# An antibody Fv against a Bacillota DUF2508 protein

The target is a DUF2508 domain-containing protein from Bacillota, possibly just one domain of it. The site is a helical surface of hydrophobic and charged side chains, bordered by loops.

Target: MPKTAAREQHVNASDLSPEQQKLLRDVLKAREEWRAAHSYFNNASDPALVDHAILLLEAAERKYMFLLKEAKAQGLTVDAF

Starting Fv: VH: EVKLVESGGDLVKPGGSLKLSCAASGFDFDDYAMSWVRQTPDKRLEWVATIDNDGDEEYYPDSVKGRFTISRDNAKNTLYLQIDSLKSEDTAIYFCARITLSLAMDYWGQGTSVTVSS VL: DIVMTQSPATLSVTPGDRVSLSCRASQTVKRDLHWYQQKSHESPRLLIKFASRPESGIPSRFSGSGSGSDFTLSINSVEPEDVGVYYCQNSYEYPLTFGGGTKLEIK

A model of the two together, with the target as the first chain:
Amino acid sequence: MPKTAAREQHVNASDLSPEQQKLLRDVLKAREEWRAAHSYFNNASDPALVDHAILLLEAAERKYMFLLKEAKAQGLTVDAF
Amino acid sequence: EVKLVESGGDLVKPGGSLKLSCAASGFDFDDYAMSWVRQTPDKRLEWVATIDNDGDEEYYPDSVKGRFTISRDNAKNTLYLQIDSLKSEDTAIYFCARITLSLAMDYWGQGTSVTVSS
Amino acid sequence: DIVMTQSPATLSVTPGDRVSLSCRASQTVKRDLHWYQQKSHESPRLLIKFASRPESGIPSRFSGSGSGSDFTLSINSVEPEDVGVYYCQNSYEYPLTFGGGTKLEIK
């Protein structure tokens, strides 16, 4: 068996700079932040909280899309969305 | 300006096959999941396939699973729908649509018409 | 599968009327509900996301409300250009499903 599955997952994963590794982590973190904001929005009952939650959700989506675009501009592959 | 242009619709016989294409421009195609939605003659809308931005995950309703295959070529900015074992109920206008994390379809093409007739 | 039921099937109105279009889900979709407008000979156009959030460029006369299984699209003063068919869409779980549509027409 290979010693780590991460190396089989990405064409250039083993040779990434620290900055590129951080960018990939930031993309994955932004996706999780979107999922958290979506859950918050769907579980909010106070109308003022609902309005706040939708703005957070839209902001999280924009952050995710920006970071994904940044990763691809550097030739990085982001797994499965 | 976001633009989606479908093509490949035709008149086909039951049991036949057809491959639809959707040319995308005006946005970074490989950033988005994409969907096919069909509109039957009675004006009802039915979602028929979604593919994620890198092509790793595909989703279908039971009504078309096993007969329809969604695919994409990100180098060509093109979405595809392979339709096999065509049935009369597949008669519809087929739209491609861009989809975001919300699973809302924020841009639609003009559609391409598929008619299945014996 | 989540069944989306829209009513009425057809709504005939006079310009300036306030109208409400109903969409009901067979089980909760929370707020994962979107609205589309389709004018004659055109593709659908996204109007409202997440039950109540208008898309950019949508006239302010359109609004959406509801959560769970009961949703409303409101037009507070119908204009002749609003003629068309309106669809709701479940995005809470696969399969993504649409309502049967409400046709809005001018008397």
């Amino acid at each position: 068996m290979p010693k780590t599955a991460a190396r089989e997952q990405h064409v250039n994963a083993s040779d990434l700079s620290p900055e590129q590794q951080k960018l990939l982590r930031d993309v994955l973190k932004a996706r999780e932040e979107w999922r958290a904001a979506h859950s918050y929005f769907n579980n909010a009952s106070d109308p003022a909280l609902v309005d706040h939650a939708i703005l957070l959700l839209e902001a999280a989506e924009r952050k995710y899309m920006f970071l994904l675009k940044e990763a691809k501009a550097q030739g990085l592959t982001v797994d499965a969305f | 300006e976001v633009k989606l242009v479908e093509s490949g619709g035709d008149l086909v016989k039951p049991g036949g096959s057809l491959k639809l294409s959707c040319a995308a421009s005006g946005f970074d195609f490989d950033d988005y999941a994409m969907s096919w939605v069909r509109q039957t003659p009675d004006k009802r809308l039915e979602w028929v396939a979604t593919i994620d931005n890198d092509g790793d995950e595909e989703y279908y309703p039971d009504s078309v699973k096993g007969r329809f295959t969604i695919s994409r070529d990100n180098a060509k900015n093109t979405l595809y729908l392979q339709i096999d074992s065509l049935k009369s109920e597949d008669t519809a206008i087929y739209f491609c649509a861009r989809i975001t994390l919300s699973l809302a379809m924020d841009y639609w093409g003009q559609g391409t018409s598929v008619t299945v007739s014996s | 599968d989540i069944v989306m039921t829209q009513s009425p099937a057809t709504l005939s109105v006079t310009p300036g009327d306030r109208v409400s279009l109903s969409c009901r889900a067979s089980q909760t979709v929370k707020r994962d509900l979107h609205w589309y407008q389709q004018k004659s000979h055109e593709s659908p156009r996204l109007l409202i996301k997440f039950a109540s959030r208008p898309e950019s460029g949508i006239p302010s006369r359109f609004s959406g409300s509801g959560s769970g299984s009961d949703f409303t699209l409101s037009i507070n003063s119908v204009e002749p250009e609003d003629v068309g068919v309106y669809y709701c869409q479940n995005s809470y779980e696969y399969p993504l499903t649409f309502g049967g549509g409400t046709k809005l027409e001018i008397k």

Every structure and outcome here is a computer prediction, not a measurement. Numbering runs sequentially along each chain; residues marked heavy or light are the antibody's, and the rest are the target's.

Initially, acidic residues in heavy CDR-H1 face K69 and K72, heavy L101 rests against W34, E61 and Y64, and the light chain covers F41 and its neighbors. Each step modifies the baseline, the best design so far.

## 1. Heavy L101→I and light R31→K

For this variant, predicted affinity declines. The model finds no reliable pose, so neither heavy L101's packing nor light R31's hydrogen bonds to the F41 and A44 backbone can be followed. Neither swap can be singled out, and both are dropped.

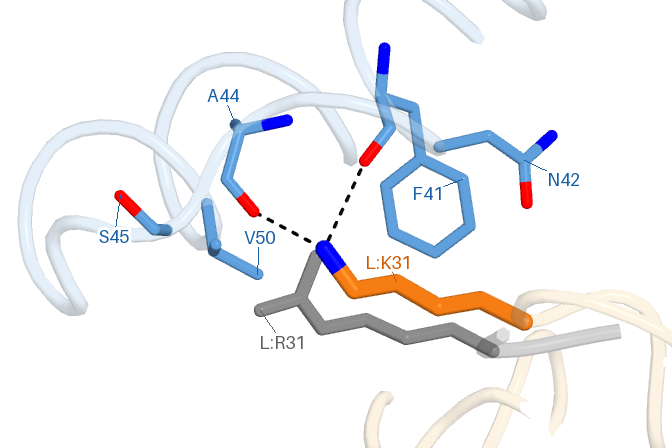
Light R31→K beside F41, N42, A44 and V50, with the old side chain gray, the new one orange and target residues blue. Dashes in these pictures mark polar contacts in a single prediction; the text follows the consensus of the predictions, so the two can differ.

## 2. Heavy D28→N

The modeled complex suggests that this swap loosens binding. Again the placement is uncertain. Asparagine keeps aspartate's shape but lacks the charge for its salt bridge to K69, a plausible cause. Aspartate stays.

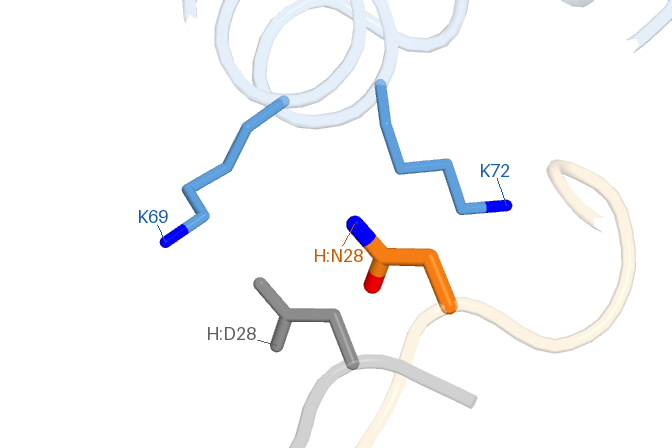
Heavy D28→N beside K69 and K72.

## 3. Heavy D31→V and heavy D54→N

With these swaps in place, the modeled binder appears to outbind the baseline. Heavy V31 gives up a salt bridge to K72 but packs against M65, L68, K69 and K72; lysine's long carbon stem can suit a nonpolar neighbor. Heavy D54 only grazed V78 and D79, whereas asparagine hydrogen-bonds to the V78 backbone and to D79, offering a donor in place of a like charge. Heavy D30 loses its backbone hydrogen bond to K72. Either swap could drive the gain, and both carry forward.

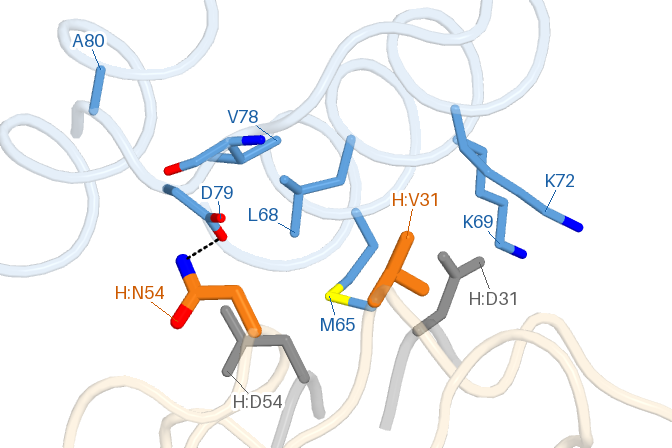
Heavy D31→V and heavy D54→N among M65, L68, K69, K72, V78 and D79.

## 4. Heavy T100→G and light R31→K

Applied to this binder, the pair is predicted to be detrimental. Glycine loses heavy T100's faint contact with E61. Light K31 keeps arginine's hydrogen bonds but no longer reaches V50, and heavy V31 leaves M65. Thinner packing or a more flexible CDR-H3 could be responsible. The baseline stands.

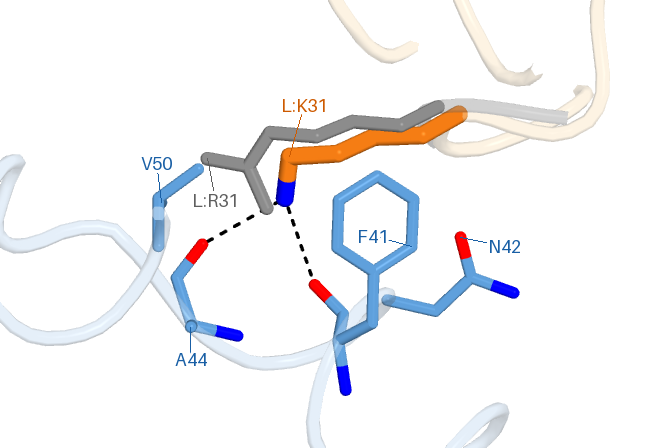
Light R31→K beside F41, N42, A44 and V50.

## 5. Heavy L101→I and light F50→I

Here, computed affinity holds steady. Heavy I101 keeps leucine's partners and adds F81, while light I50 retains F41 but gives up H38, I54 and L57. New contacts elsewhere, including a hydrogen bond from heavy N54 to K72, may compensate. Neither swap is kept.

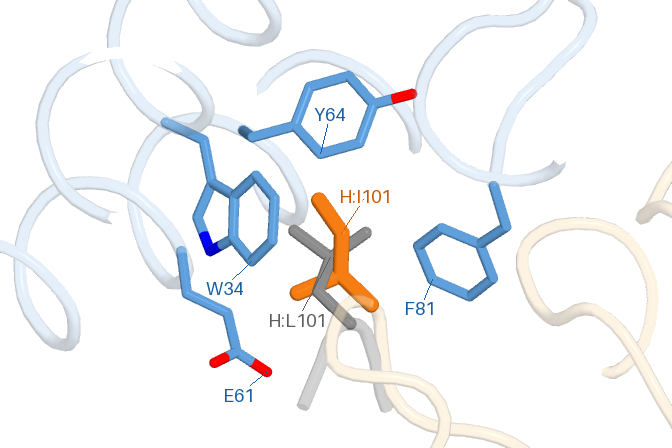
Heavy L101→I beside W34, E61, Y64 and F81.

## 6. Heavy D30→L and light K30→R

The model suggests that these swaps loosen binding sharply. Heavy L30 still lies against K72 and light R30 against N42, so the contacts do not explain the drop. Removing a negative charge near the target's lysines is one possibility. Both are discarded.

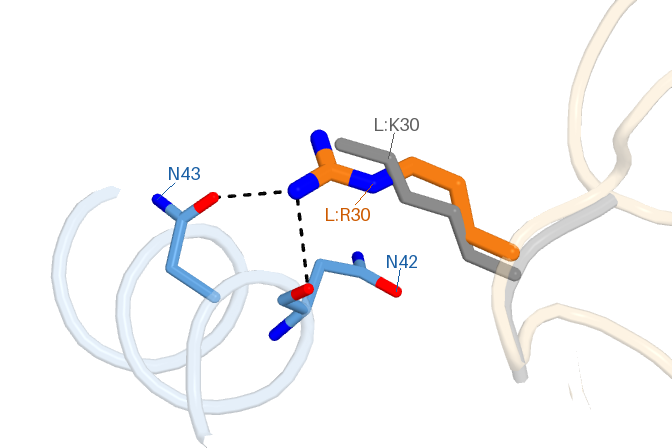
Light K30→R beside N42 and N43.

## 7. Heavy V31→L and light Y94→F

With this pair in place, the binder is expected to outbind the baseline. Heavy L31 loses M65 but holds L68, K69 and K72, and heavy N53 gains a hydrogen bond to the V78 backbone. Light Y94 had no consistent partner, and phenylalanine merely brushes M1. The longer leucine may seat the heavy loops better, though its effect is not isolated. Both join the baseline.

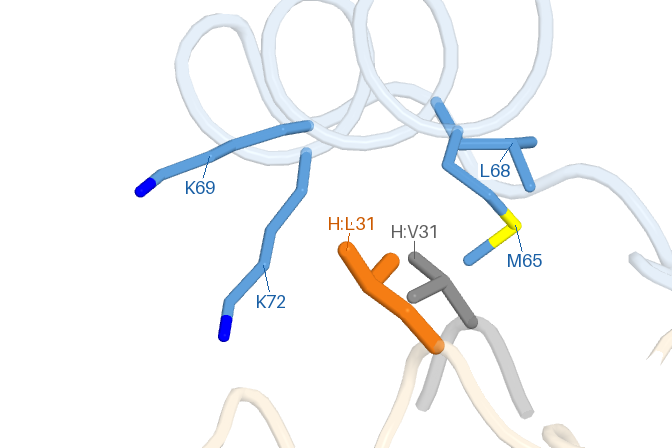
Heavy V31→L beside M65, L68, K69 and K72.

## 8. Light F50→S

This swap is predicted to benefit binding. Phenylalanine touched H38, F41, I54 and L57, and serine touches only F41. However, light R53 now packs against L57 and forms a salt bridge with E61, and heavy L101 reaches M65, although light R31 loses V50. A small side chain probably lets its neighbors settle closer; the bulkier isoleucine in step 5 shed the same contacts without these gains. Serine carries forward.

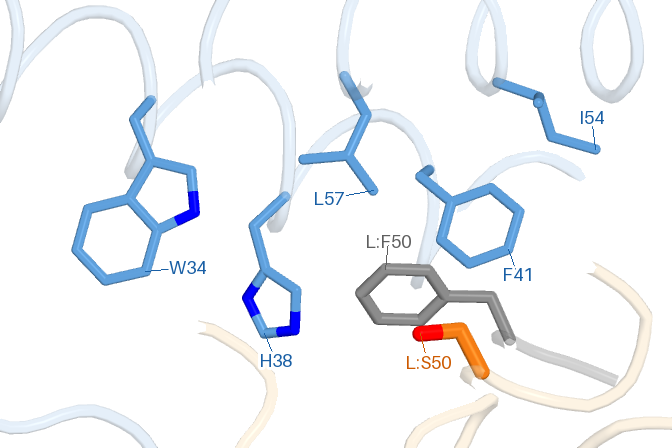
Light F50→S beside H38, F41, I54 and L57.

## 9. Heavy N53→F and light K30→F

For this variant, modeled affinity is about the same. Heavy F53 trades hydrogen bonds to the V78 and A80 backbone for packing against L68 and K72. Light F30 replaces a hydrogen bond to N43 with packing. Around K72, the salt bridges from heavy D28 and heavy D30 give way to hydrogen bonds from heavy N54 and the heavy D30 backbone. These exchanges seem to cancel, and the baseline stays.

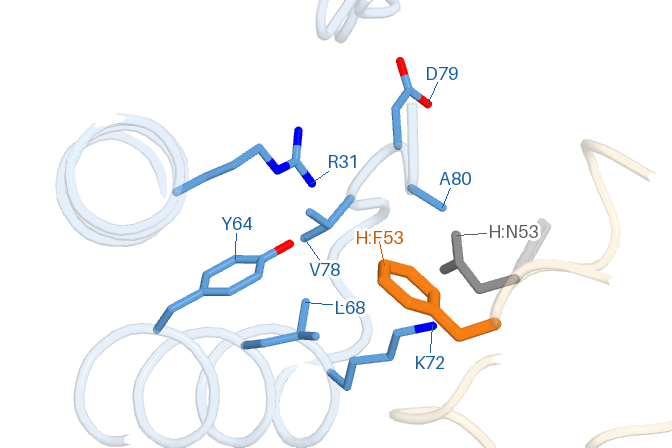
Heavy N53→F beside L68, K72, V78, D79 and A80.

## 10. Heavy L101→I

The modeled complex suggests that this swap alone leaves binding essentially unchanged. Isoleucine keeps W34, E61 and Y64 but loses M65 and F81, so the first three may be what matters. This casts suspicion on light R31→K in step 1, though the baseline was different then. Leucine stays.

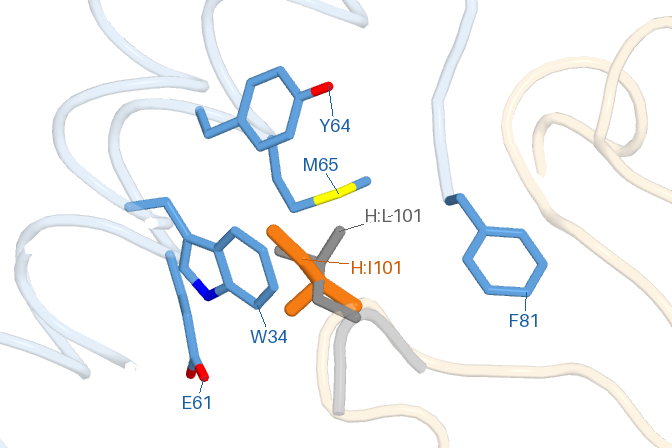
Heavy L101→I beside W34, E61, Y64, M65 and F81.

## 11. Heavy L31→G and heavy L103→V

With these swaps in place, the binder appears to underperform the baseline in the model. Glycine gives up the packing against L68, K69 and K72 and only skims A80, while light R53 loses I54. Heavy V103 sits more firmly against P2 than leucine did. The missing side chain at heavy 31 is the likelier cost. Neither swap is kept.

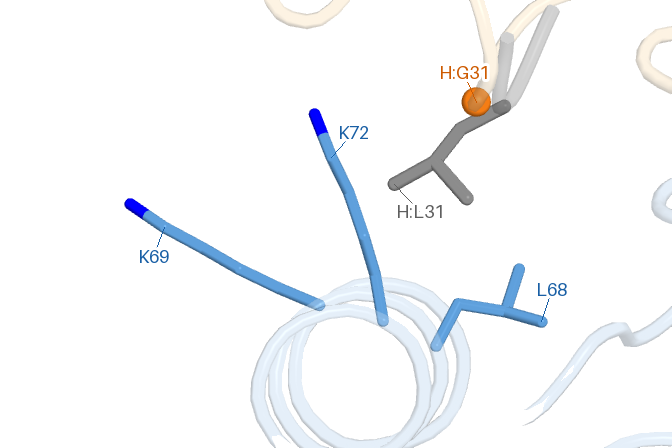
Heavy L31→G beside L68, K69 and K72.

## 12. Heavy S102→T

Applied to this binder, the swap is predicted to be neutral. Serine had no lasting target contact, and threonine just grazes W34, H38 and E61. One extra methyl group apparently buries too little to matter, so serine remains.

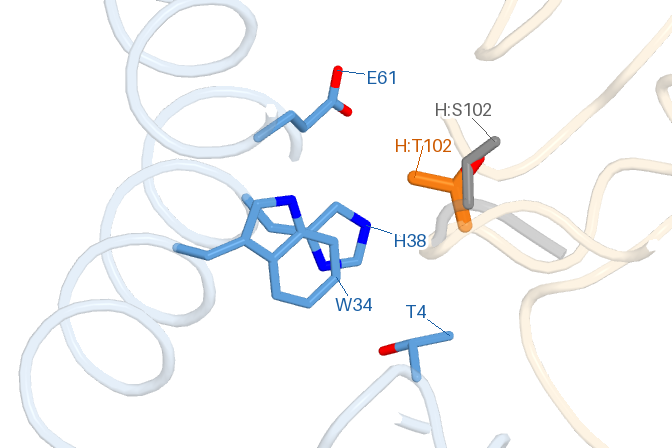
Heavy S102→T beside W34, H38 and E61.

## 13. Heavy N53→W and heavy E57→Y

For this pair, computed affinity declines. Heavy W53 adds packing against L68 and D79 and keeps the hydrogen bond to the V78 backbone, but loses the one to A80. Heavy Y57 gives up glutamate's light touch on R7. Tryptophan may be too large where phenylalanine was tolerated, but the contacts leave the cause open. Both are dropped.

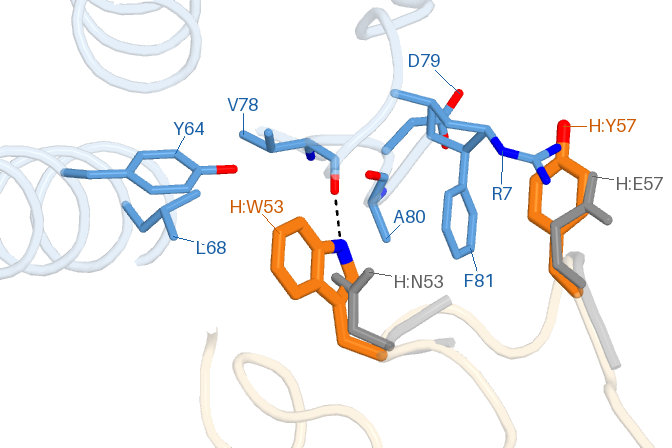
Heavy N53→W and heavy E57→Y among R7, L68, V78, D79 and A80.

## 14. Heavy D52→Q and heavy E57→V

The model suggests that these swaps make little difference to binding. Heavy D52 formed a salt bridge with R7 but sat near the like-charged D79. Glutamine loses both interactions, packs against D79 and F81, and hydrogen-bonds to the A80 and F81 backbone. Heavy V57 now leans on R7. It looks like an even trade, and the baseline stands.

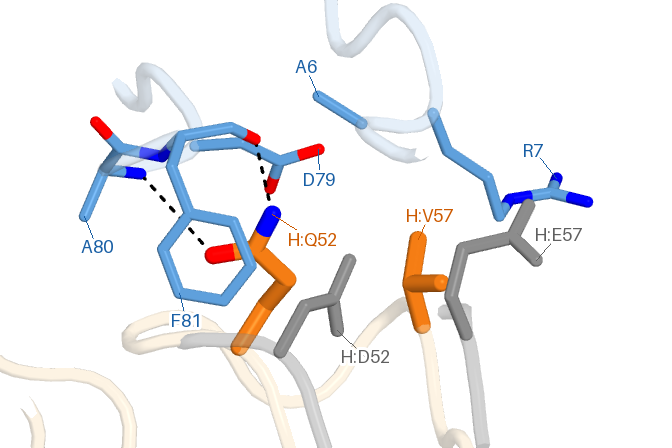
Heavy D52→Q and heavy E57→V among R7, D79, A80 and F81.

## 15. Heavy D56→E and heavy L103→V

With these swaps in place, the binder is expected to match the baseline. Heavy E56 still holds a negative charge near D79, though heavy D52 no longer does. Heavy V103 packs against M1 and P2, and heavy T50 and heavy Y59 also reach M1. These terminal contacts seem to add little, and neither swap is kept. Their neutrality also points toward the glycine as the cost in step 11.

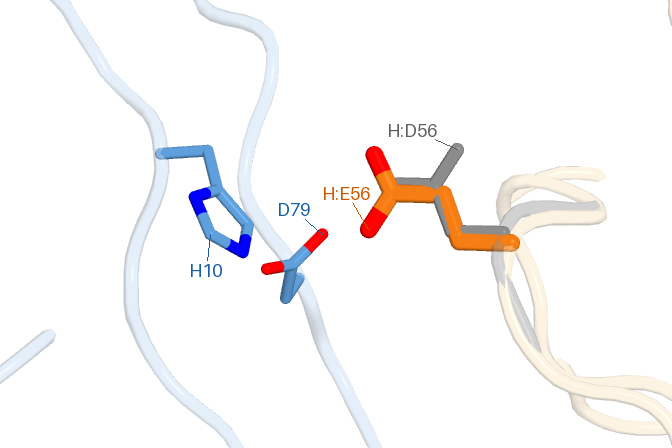
Heavy D56→E beside H10 and D79.

## What the target wants

The best design comes from step 8 and carries heavy D31→L, heavy D54→N, light F50→S and light Y94→F. Its predicted binding is far better than the start's, with moderate confidence in the interface.

Final Fv: VH: EVKLVESGGDLVKPGGSLKLSCAASGFDFDLYAMSWVRQTPDKRLEWVATIDNNGDEEYYPDSVKGRFTISRDNAKNTLYLQIDSLKSEDTAIYFCARITLSLAMDYWGQGTSVTVSS VL: DIVMTQSPATLSVTPGDRVSLSCRASQTVKRDLHWYQQKSHESPRLLIKSASRPESGIPSRFSGSGSGSDFTLSINSVEPEDVGVYYCQNSYEFPLTFGGGTKLEIK

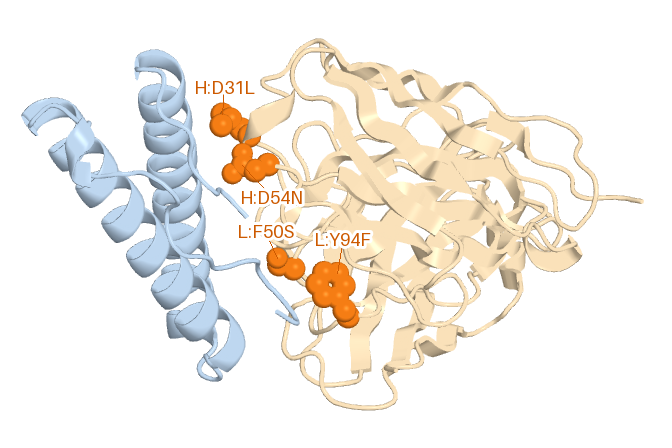
The final complex, with the target pale blue, the binder pale orange and side chains that differ from the start as orange spheres.

Around K69 and K72, the predictions favor acids at heavy 28 and probably heavy 30, with a nonpolar side chain at heavy 31 that also covers L68. Along V78 to A80, they favor neutral hydrogen-bonding groups such as heavy N53 and heavy N54. Leucine or isoleucine at heavy 101 suits W34, E61 and Y64.

On the light chain, the favored arrangement has light R31 bonding to the F41 and A44 backbone, light D32 to H38 and N42, and a small residue at light 50 while light R53 pairs with E58 and E61.

The predictions argue against neutralizing heavy D28. Less certainly, since each came with another swap, they disfavor glycine at heavy 31 or 100, lysine at light 31, and the pairings of heavy L30 with light R30 and heavy W53 with heavy Y57. Extra contact with the target's N-terminus brings no clear predicted gain.